# Mutating a minibinder against a GPW/gp25 family protein

The target is a GPW/gp25 family protein from Oceanospirillales.

Target sequence: MSESIDIHTGQPLNREQRIVQNIQVILTTPLQSMVMRREVGSRLNELIDNPVNAAWLTDVYAEAAAAIARWEPDFIVDSFQPVSLTPGNVIINIIGKDAQTGQPLTLSEITLNK

Starting binder: SDLVEELEQKLEELKNDEISSDELVDFIKRKNPRLYNIFFRSGFELSDDEDLSKEIVESMVEAAIRLLEEEPFDN

Folding the sequences together gives this model.
Amino acid sequence: MSESIDIHTGQPLNREQRIVQNIQVILTTPLQSMVMRREVGSRLNELIDNPVNAAWLTDVYAEAAAAIARWEPDFIVDSFQPVSLTPGNVIINIIGKDAQTGQPLTLSEITLNK
Amino acid sequence: SDLVEELEQKLEELKNDEISSDELVDFIKRKNPRLYNIFFRSGFELSDDEDLSKEIVESMVEAAIRLLEEEPFDN
């Protein structure tokens, strides 16, 4: 009886597809709509306008890891891998695992918002 | 919390030149390999600039402290 059906989705998507979809939404959702009062979105906008240095990339990774930990706890981030770092077009791979199954899961070519 | 306090102390020591950037990074690698992978392994592959070691390590440790204060990451 107790199967791995996610109450929120209820869809035939397998668990890994749901996790990928949720992370794509989390990272591409405008932070202004959720965190206007906390200024989290303004940090990402400032970072994306000034790309291509290690400090900037560190802040991007921190924001992404924090957002995933907060909103998709079923995915554990292990590391990030830059794919494209151009103004207004930031694409990364996210290497991690499913927190419940322990199965490795790599999210390829995730475009960050903007 | 114990790691946050240790990192804050190590960051202060780095700012005062009491430890090197390499010593601080090595400390993080031993104490929390996941944190090391996210910030130091993932971020450094872009470039190895002249002095990114100290100022960048300071920025990375500050970001790491902030991330550790997001409780779900600690596990």

Every structure and binding effect described here was computed, not measured.

## Round 1: arginine 34 to lysine, glycine 43 to arginine

The binder's Arg34 hydrogen-bonded to the backbone of target Val77, while Gly43 grazed target Leu57 and Tyr61. The predicted effect was negative, and no reliable pose emerged. Lysine may not reproduce arginine's hydrogen bond, or a long, charged side chain may fit poorly at 43.

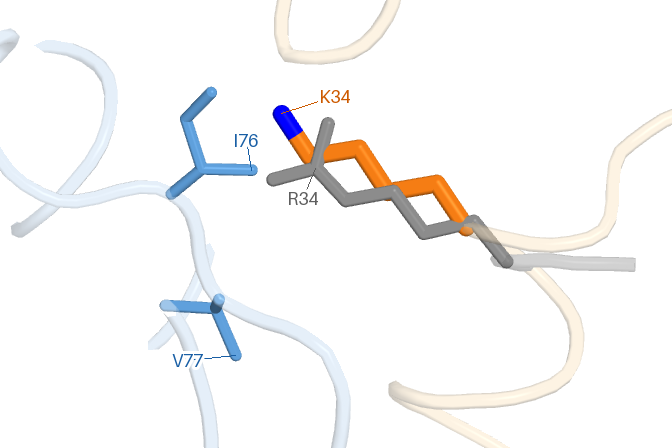
Arginine 34 to lysine near target Ile76 and Val77, with the old side chain gray, the new one orange and target residues blue. Throughout, dashed lines are the polar contacts of just the one model drawn; the text counts only contacts that most of the models share.

## Round 2: asparagine 37 to tryptophan, isoleucine 56 to valine

Asn37 brushed the target strand at Asp78 and Ser79, and Ile56 packed against target Ala54 and Ala55. Predicted affinity decreased. The binder could not be placed confidently, so crowding by tryptophan and lost packing at 56 remain guesses.

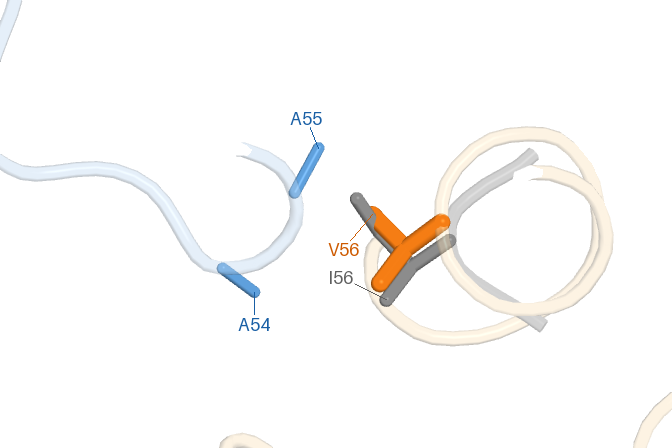
Isoleucine 56 to valine, overlaid on the earlier pose, near target Ala54 and Ala55.

## Round 3: arginine 34 to tyrosine, asparagine 37 to histidine

Both original residues faced the target strand, Arg34 bonding to Val77 and Asn37 skimming Asp78 and Ser79. The pair was predicted to impair binding and left the pose uncertain. Rings may suit this strand poorly.

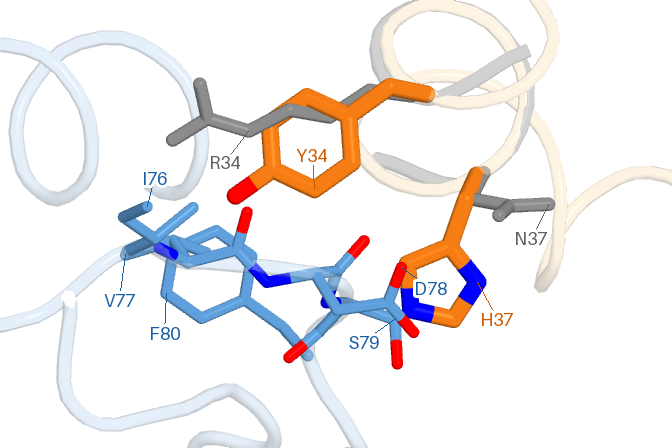
Arginine 34 to tyrosine and asparagine 37 to histidine, overlaid on the earlier pose, beside target Ile76 through Phe80.

## Round 4: serine 42 to glycine, phenylalanine 73 to valine

Ser42 packed against target Tyr61 and Phe80 and hydrogen-bonded to the Phe80 backbone. Phe73, in the binder's tail, hardly reached target Ala69. Predicted affinity increased, making this the current lead.

Gly42 only skimmed target Leu57 and Tyr61, and Val73 made no lasting contact. Binder Ala63 gained packing on target Ala62, but other contacts vanished, including a salt bridge from binder Glu70 to target Arg70. The contacts do not explain the gain.

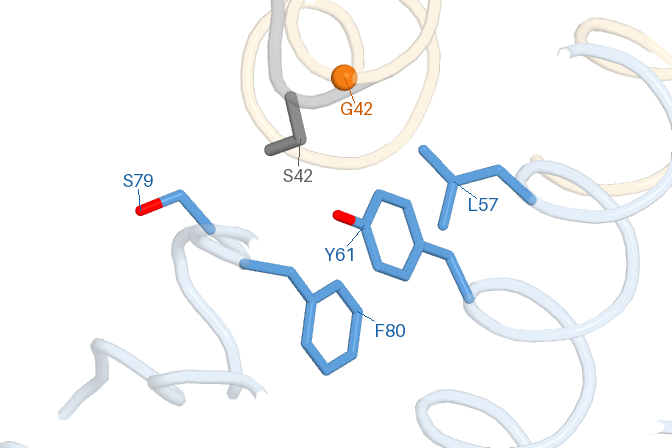
Serine 42 to glycine near target Leu57, Tyr61, Ser79 and Phe80.

## Round 5: glycine 43 to valine, leucine 46 to tyrosine

Gly43 now had no steady contact, while Leu46 rested on target Asn53, Ala54 and Leu57. The mutations were predicted to be neutral and were not kept.

Val43 packed against target Ala54, Leu57 and Tyr61, and Tyr46 against Val52, Asn53, Leu57 and Leu85. Losses elsewhere, including a salt bridge from binder Arg34 to target Asp78, may have offset that packing.

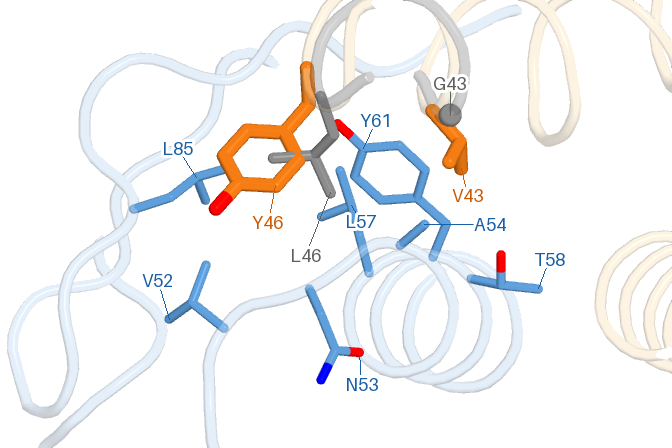
Glycine 43 to valine and leucine 46 to tyrosine near target Val52, Ala54, Leu57, Tyr61 and Leu85.

## Round 6: alanine 63 to serine, leucine 67 to phenylalanine

The binder's Ala63 and Leu67 lay against target Ala62 and Ala65, respectively. This variant was inferior by the score and lacked a dependable pose. A hydroxyl may be unwelcome against the nonpolar Ala62, though serine was not tested alone.

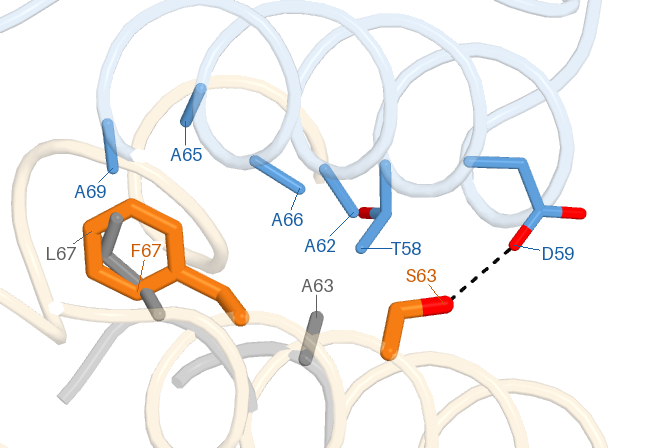
Alanine 63 to serine and leucine 67 to phenylalanine near target Ala62, Ala65, Ala66 and Ala69.

## Round 7: aspartate 48 to glycine, leucine 67 to phenylalanine

Asp48 sat in a binder loop without steady target contact, and Leu67 touched target Ala65. The combination was predicted to be deleterious.

Phe67 reached target Ala65 and Ala69, Gly48 stayed unengaged, and binder Ala63 lost its packing on target Ala62. Glycine may have loosened the loop, or the ring may have nudged the helix.

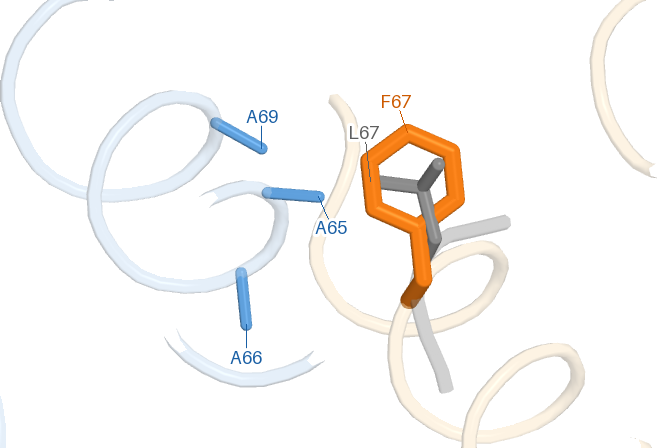
Leucine 67 to phenylalanine near target Ala65, Ala66 and Ala69.

## Round 8: glutamate 45 to phenylalanine, asparagine 75 to threonine

Glu45 just reached target Pro82, and the terminal Asn75 had no stable partner. The predicted effect was negative. With no trustworthy pose and so little original contact, the cause is unclear.

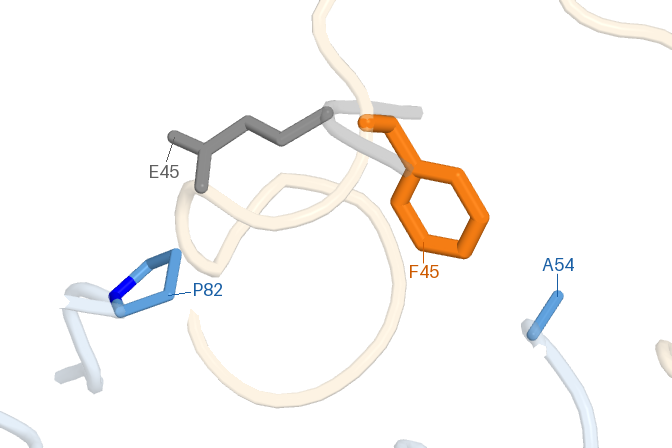
Glutamate 45 to phenylalanine near target Ala54 and Pro82.

## Round 9: phenylalanine 39 to leucine, glycine 43 to valine

Phe39 packed against target Ala62, while Gly43 offered no steady contact. The pair was predicted to improve binding and became the current lead.

The pose shifted, with Leu39 on target Tyr61 and Ala62, and Val43 on Ala54, Leu57, Thr58 and Tyr61. Binder Arg41 gained a hydrogen bond to target Ser79, and binder Arg66 a salt bridge to target Asp59. A smaller residue at 39 may have let valine settle against the target helix, though neither mutation was isolated.

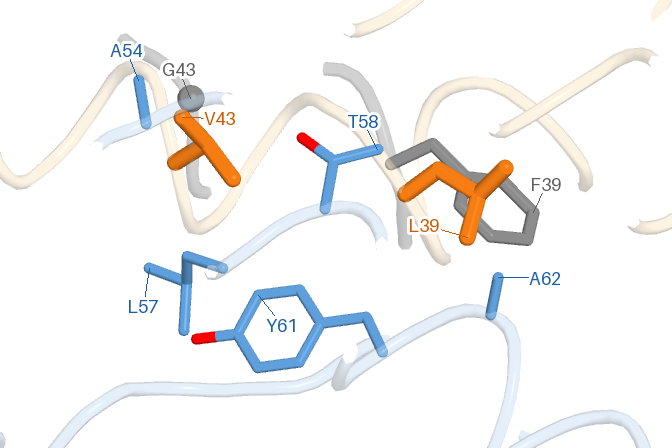
Phenylalanine 39 to leucine and glycine 43 to valine beside target Ala54, Leu57, Thr58, Tyr61 and Ala62.

## Round 10: leucine 39 to phenylalanine, proline 72 to isoleucine

Leu39 lay on target Tyr61 and Ala62, and Pro72 grazed target Arg70. Predicted affinity decreased sharply, and the placement became unreliable. The restored ring may not fit alongside Val43, although losing proline's rigidity could also matter.

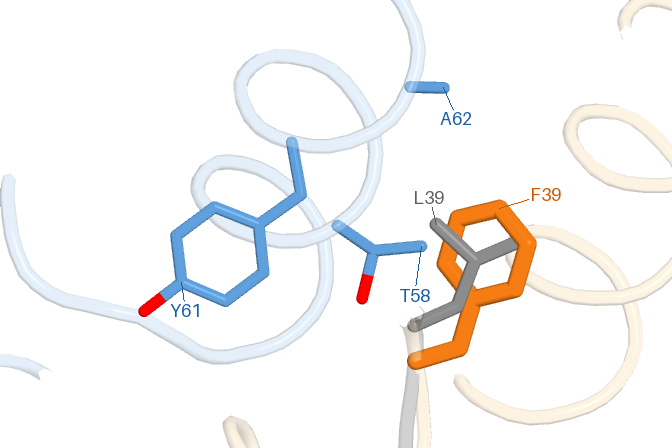
Leucine 39 to phenylalanine near target Thr58, Tyr61 and Ala62.

## Round 11: leucine 52 to alanine, arginine 66 to glycine

Leu52 lightly touched target Ala54, and Arg66 paired with target Asp59. Predicted affinity was essentially unchanged, so the current lead stayed.

Neither replacement held a contact, and binder Arg41 lost its hydrogen bond. However, Leu39's backbone bonded to target Thr58, and a like-charge encounter between binder Glu70 and target Glu63 disappeared. The salt bridge seems dispensable, or these changes compensated.

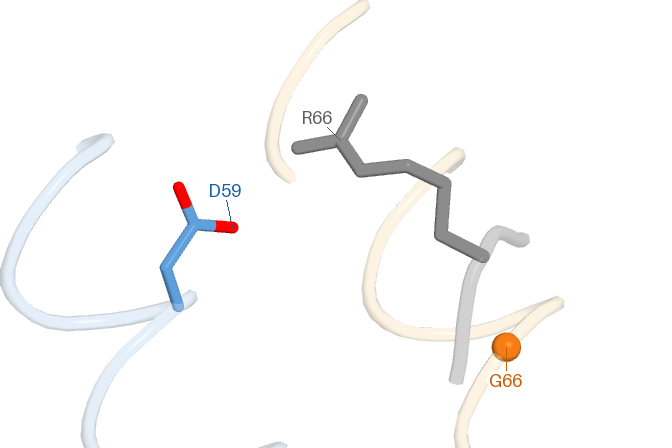
Arginine 66 to glycine near target Asp59.

## Round 12: arginine 34 to phenylalanine, isoleucine 38 to alanine

Arg34 bonded to the target's Val77 backbone, and Ile38 packed against Val77 and Phe80. This variant was far inferior by the score, with no convincing pose. Removing both the hydrogen-bond donor and the neighboring hydrophobic bulk probably weakened the hold on the strand.

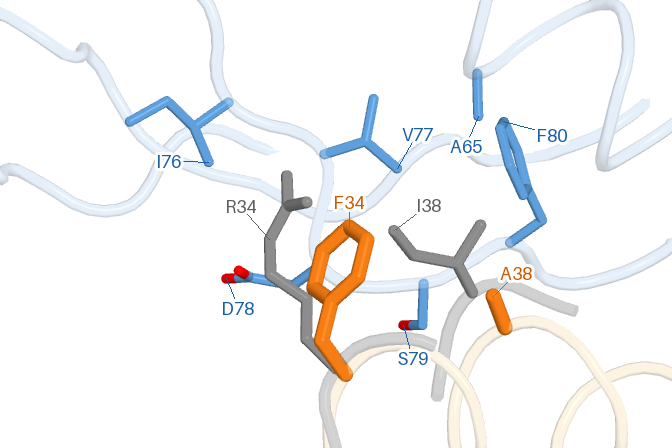
Arginine 34 to phenylalanine and isoleucine 38 to alanine, overlaid on the earlier pose, near target Val77, Asp78 and Phe80.

## Round 13: arginine 34 to methionine, glutamate 70 to leucine

Arg34 held the target's Val77 backbone, while binder Glu70 sat near the similarly charged target Glu63. The mutations were predicted to impair binding.

Met34 made no lasting contact, and Leu70 only brushed target Ala66. Relieving the repulsion apparently did not repay the lost hydrogen bond.

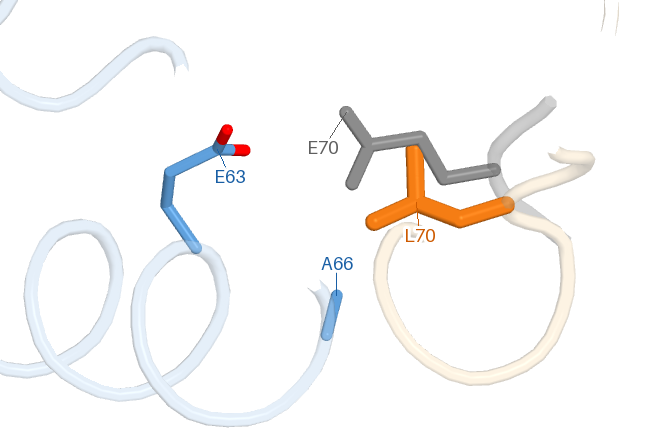
Glutamate 70 to leucine near target Glu63 and Ala66.

## Round 14: leucine 67 to phenylalanine, glutamate 71 to valine

Leu67 packed against target Ala62 and Ala66, and Glu71 had no steady partner. The predicted effect was strongly positive, and this became the current lead.

Phe67 covered target Ala62, Ala65 and Ala66, while Val71 lay on Ala66 and Ala69. Binder Phe40, Leu52 and Met60 gained packing on target Thr58, Ala54 and Ala55, respectively, and the Glu70 repulsion disappeared. Alanines leave a shallow, nonpolar surface that larger hydrophobic side chains can cover. Since Phe67 also appeared in the inferior variants of rounds 6 and 7, any benefit probably depends on Val71 or the shifted pose.

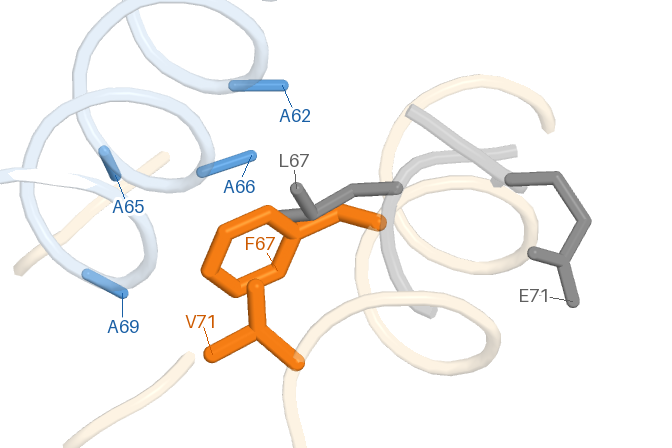
Leucine 67 to phenylalanine and glutamate 71 to valine against target Ala62, Ala65, Ala66 and Ala69.

## Round 15: arginine 34 to leucine, asparagine 37 to phenylalanine

Arg34 still bonded to target Val77, and Asn37 skimmed Asp78, Ser79 and Phe80. Predicted affinity decreased steeply, and no clear binding mode remained. Neither new side chain can hydrogen-bond, a likely handicap beside exposed strand backbone.

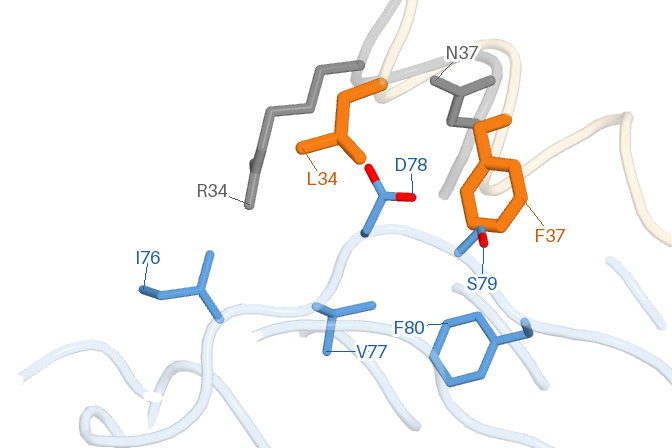
Arginine 34 to leucine and asparagine 37 to phenylalanine, overlaid on the earlier pose, along target Ile76 through Phe80.

## Round 16: asparagine 37 to serine, valine 43 to histidine

Asn37 lightly touched the target strand, and Val43 packed against target Ala54, Leu57 and Tyr61. The pair was predicted to be highly deleterious.

Ser37 hydrogen-bonded to the target's Asp78 backbone and His43 to Thr58. But His43 lost Tyr61, and the packing recently gained by binder Phe40, Leu52 and Met60 vanished. Close nonpolar fit seems to matter more here than added hydrogen bonds.

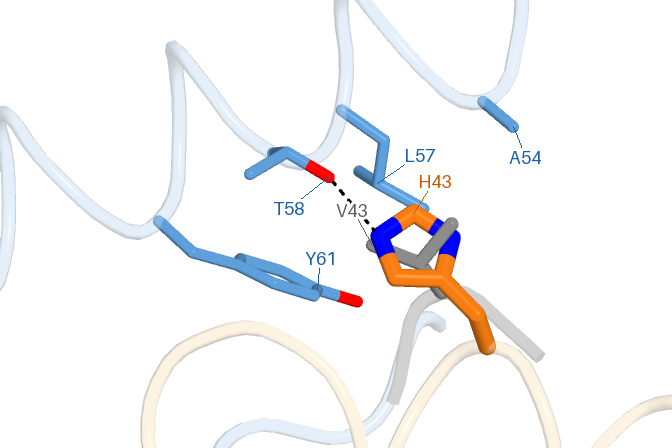
Valine 43 to histidine near target Ala54, Leu57, Thr58 and Tyr61.

## Round 17: isoleucine 38 to glutamate, isoleucine 56 to lysine

Ile38 packed on target Val77 and shared a backbone hydrogen bond with Asp78, while Ile56 grazed target Ala54 and Ala55. The predicted effect was strongly negative, leaving the pose unresolved. Both mutations put charge against nonpolar surface, and target Asp78 might also repel glutamate.

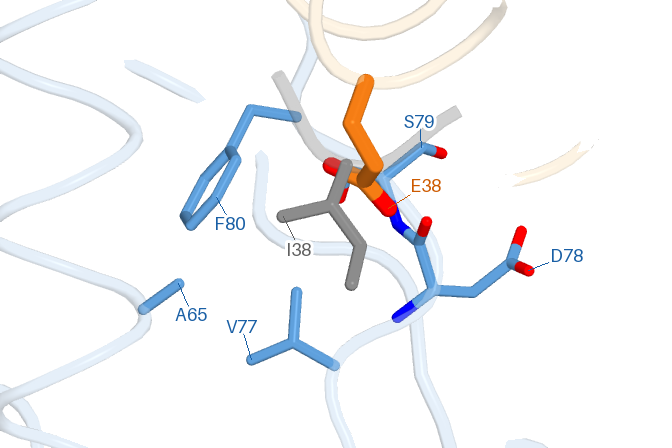
Isoleucine 38 to glutamate, overlaid on the earlier pose, near target Val77, Asp78 and Phe80.

## Round 18: leucine 39 to tyrosine, leucine 46 to glutamate

Leu39 rested on target Tyr61 and Ala62, and Leu46 on target Pro82 and Leu85. These mutations were predicted to impair binding severely, and the complex could not be modelled confidently. A ring may crowd position 39, while glutamate would be costly to bury at 46.

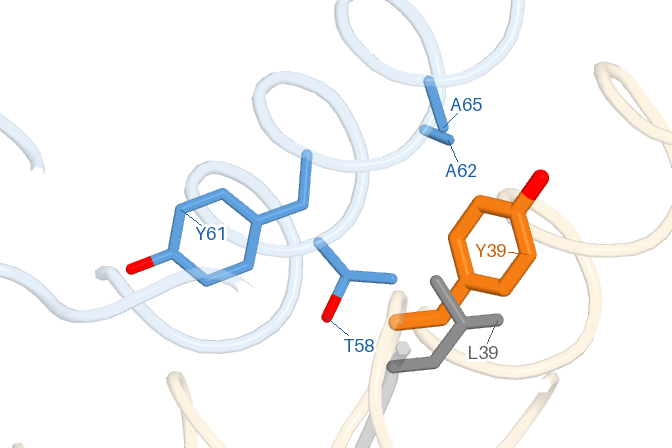
Leucine 39 to tyrosine near target Thr58, Tyr61, Ala62 and Ala65.

## Round 19: isoleucine 28 to valine, leucine 46 to tyrosine

Ile28 had no steady target contact, and Leu46 packed against target Pro82 and Leu85. The pair was predicted to be neutral and was not carried forward.

Val28 stayed unengaged, while Tyr46 added target Val52 and Leu57 to leucine's contacts. Binder Met60 lost target Ala55 and the Glu70 repulsion returned, perhaps cancelling any gain.

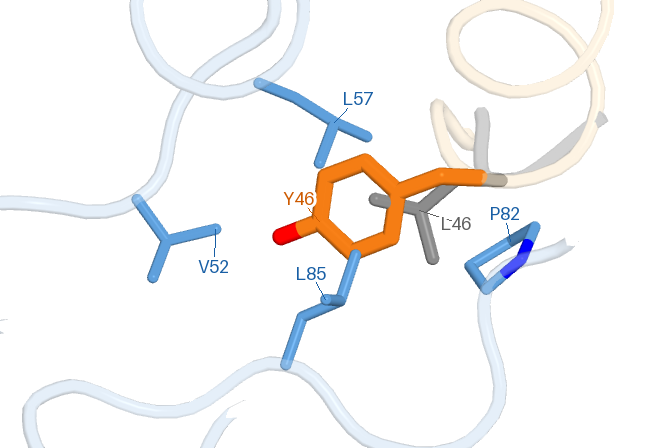
Leucine 46 to tyrosine near target Val52, Leu57, Pro82 and Leu85.

## The final design

The round 14 design was best overall, far superior to the start by the score and with a confidently predicted interface. It carried Gly42 and Val73 from round 4, Leu39 and Val43 from round 9, and Phe67 and Val71 from round 14.

Final binder: SDLVEELEQKLEELKNDEISSDELVDFIKRKNPRLYNILFRGVFELSDDEDLSKEIVESMVEAAIRFLEEVPVDN

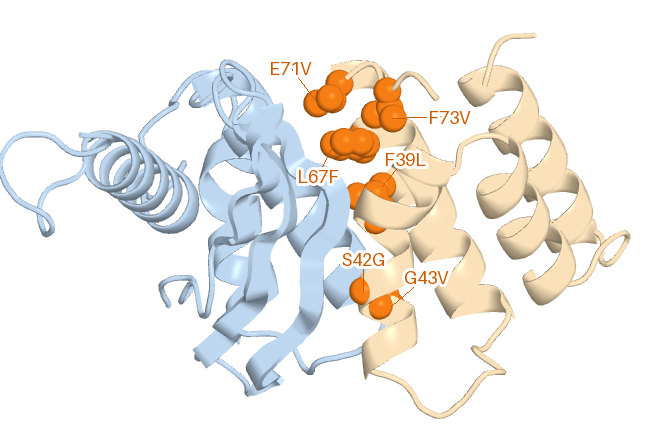
The final complex, with the target pale blue, the binder pale orange and side chains changed from the start as orange spheres.

## What this target wants

The predictions favor hydrophobic coverage of the target helix from Ala54 to Ala69. On the binder, that meant compact aliphatic residues at 39 and 43, supported by Phe40, Leu52 and Met60, with Phe67 and Val71 together over the alanines. Position 46, facing target Pro82 and Leu85, accepted leucine or tyrosine.

At the target strand, the predictions favor keeping Arg34 for its bond to the Val77 backbone and Ile38 for packing. Every variant replacing either scored lower, as did every variant replacing Asn37.

They disfavor charge at 38, 46 and 56, histidine or arginine at 43, and rings at 39 once Val43 is present. Because mutations always came in pairs, these single-position preferences are inferences.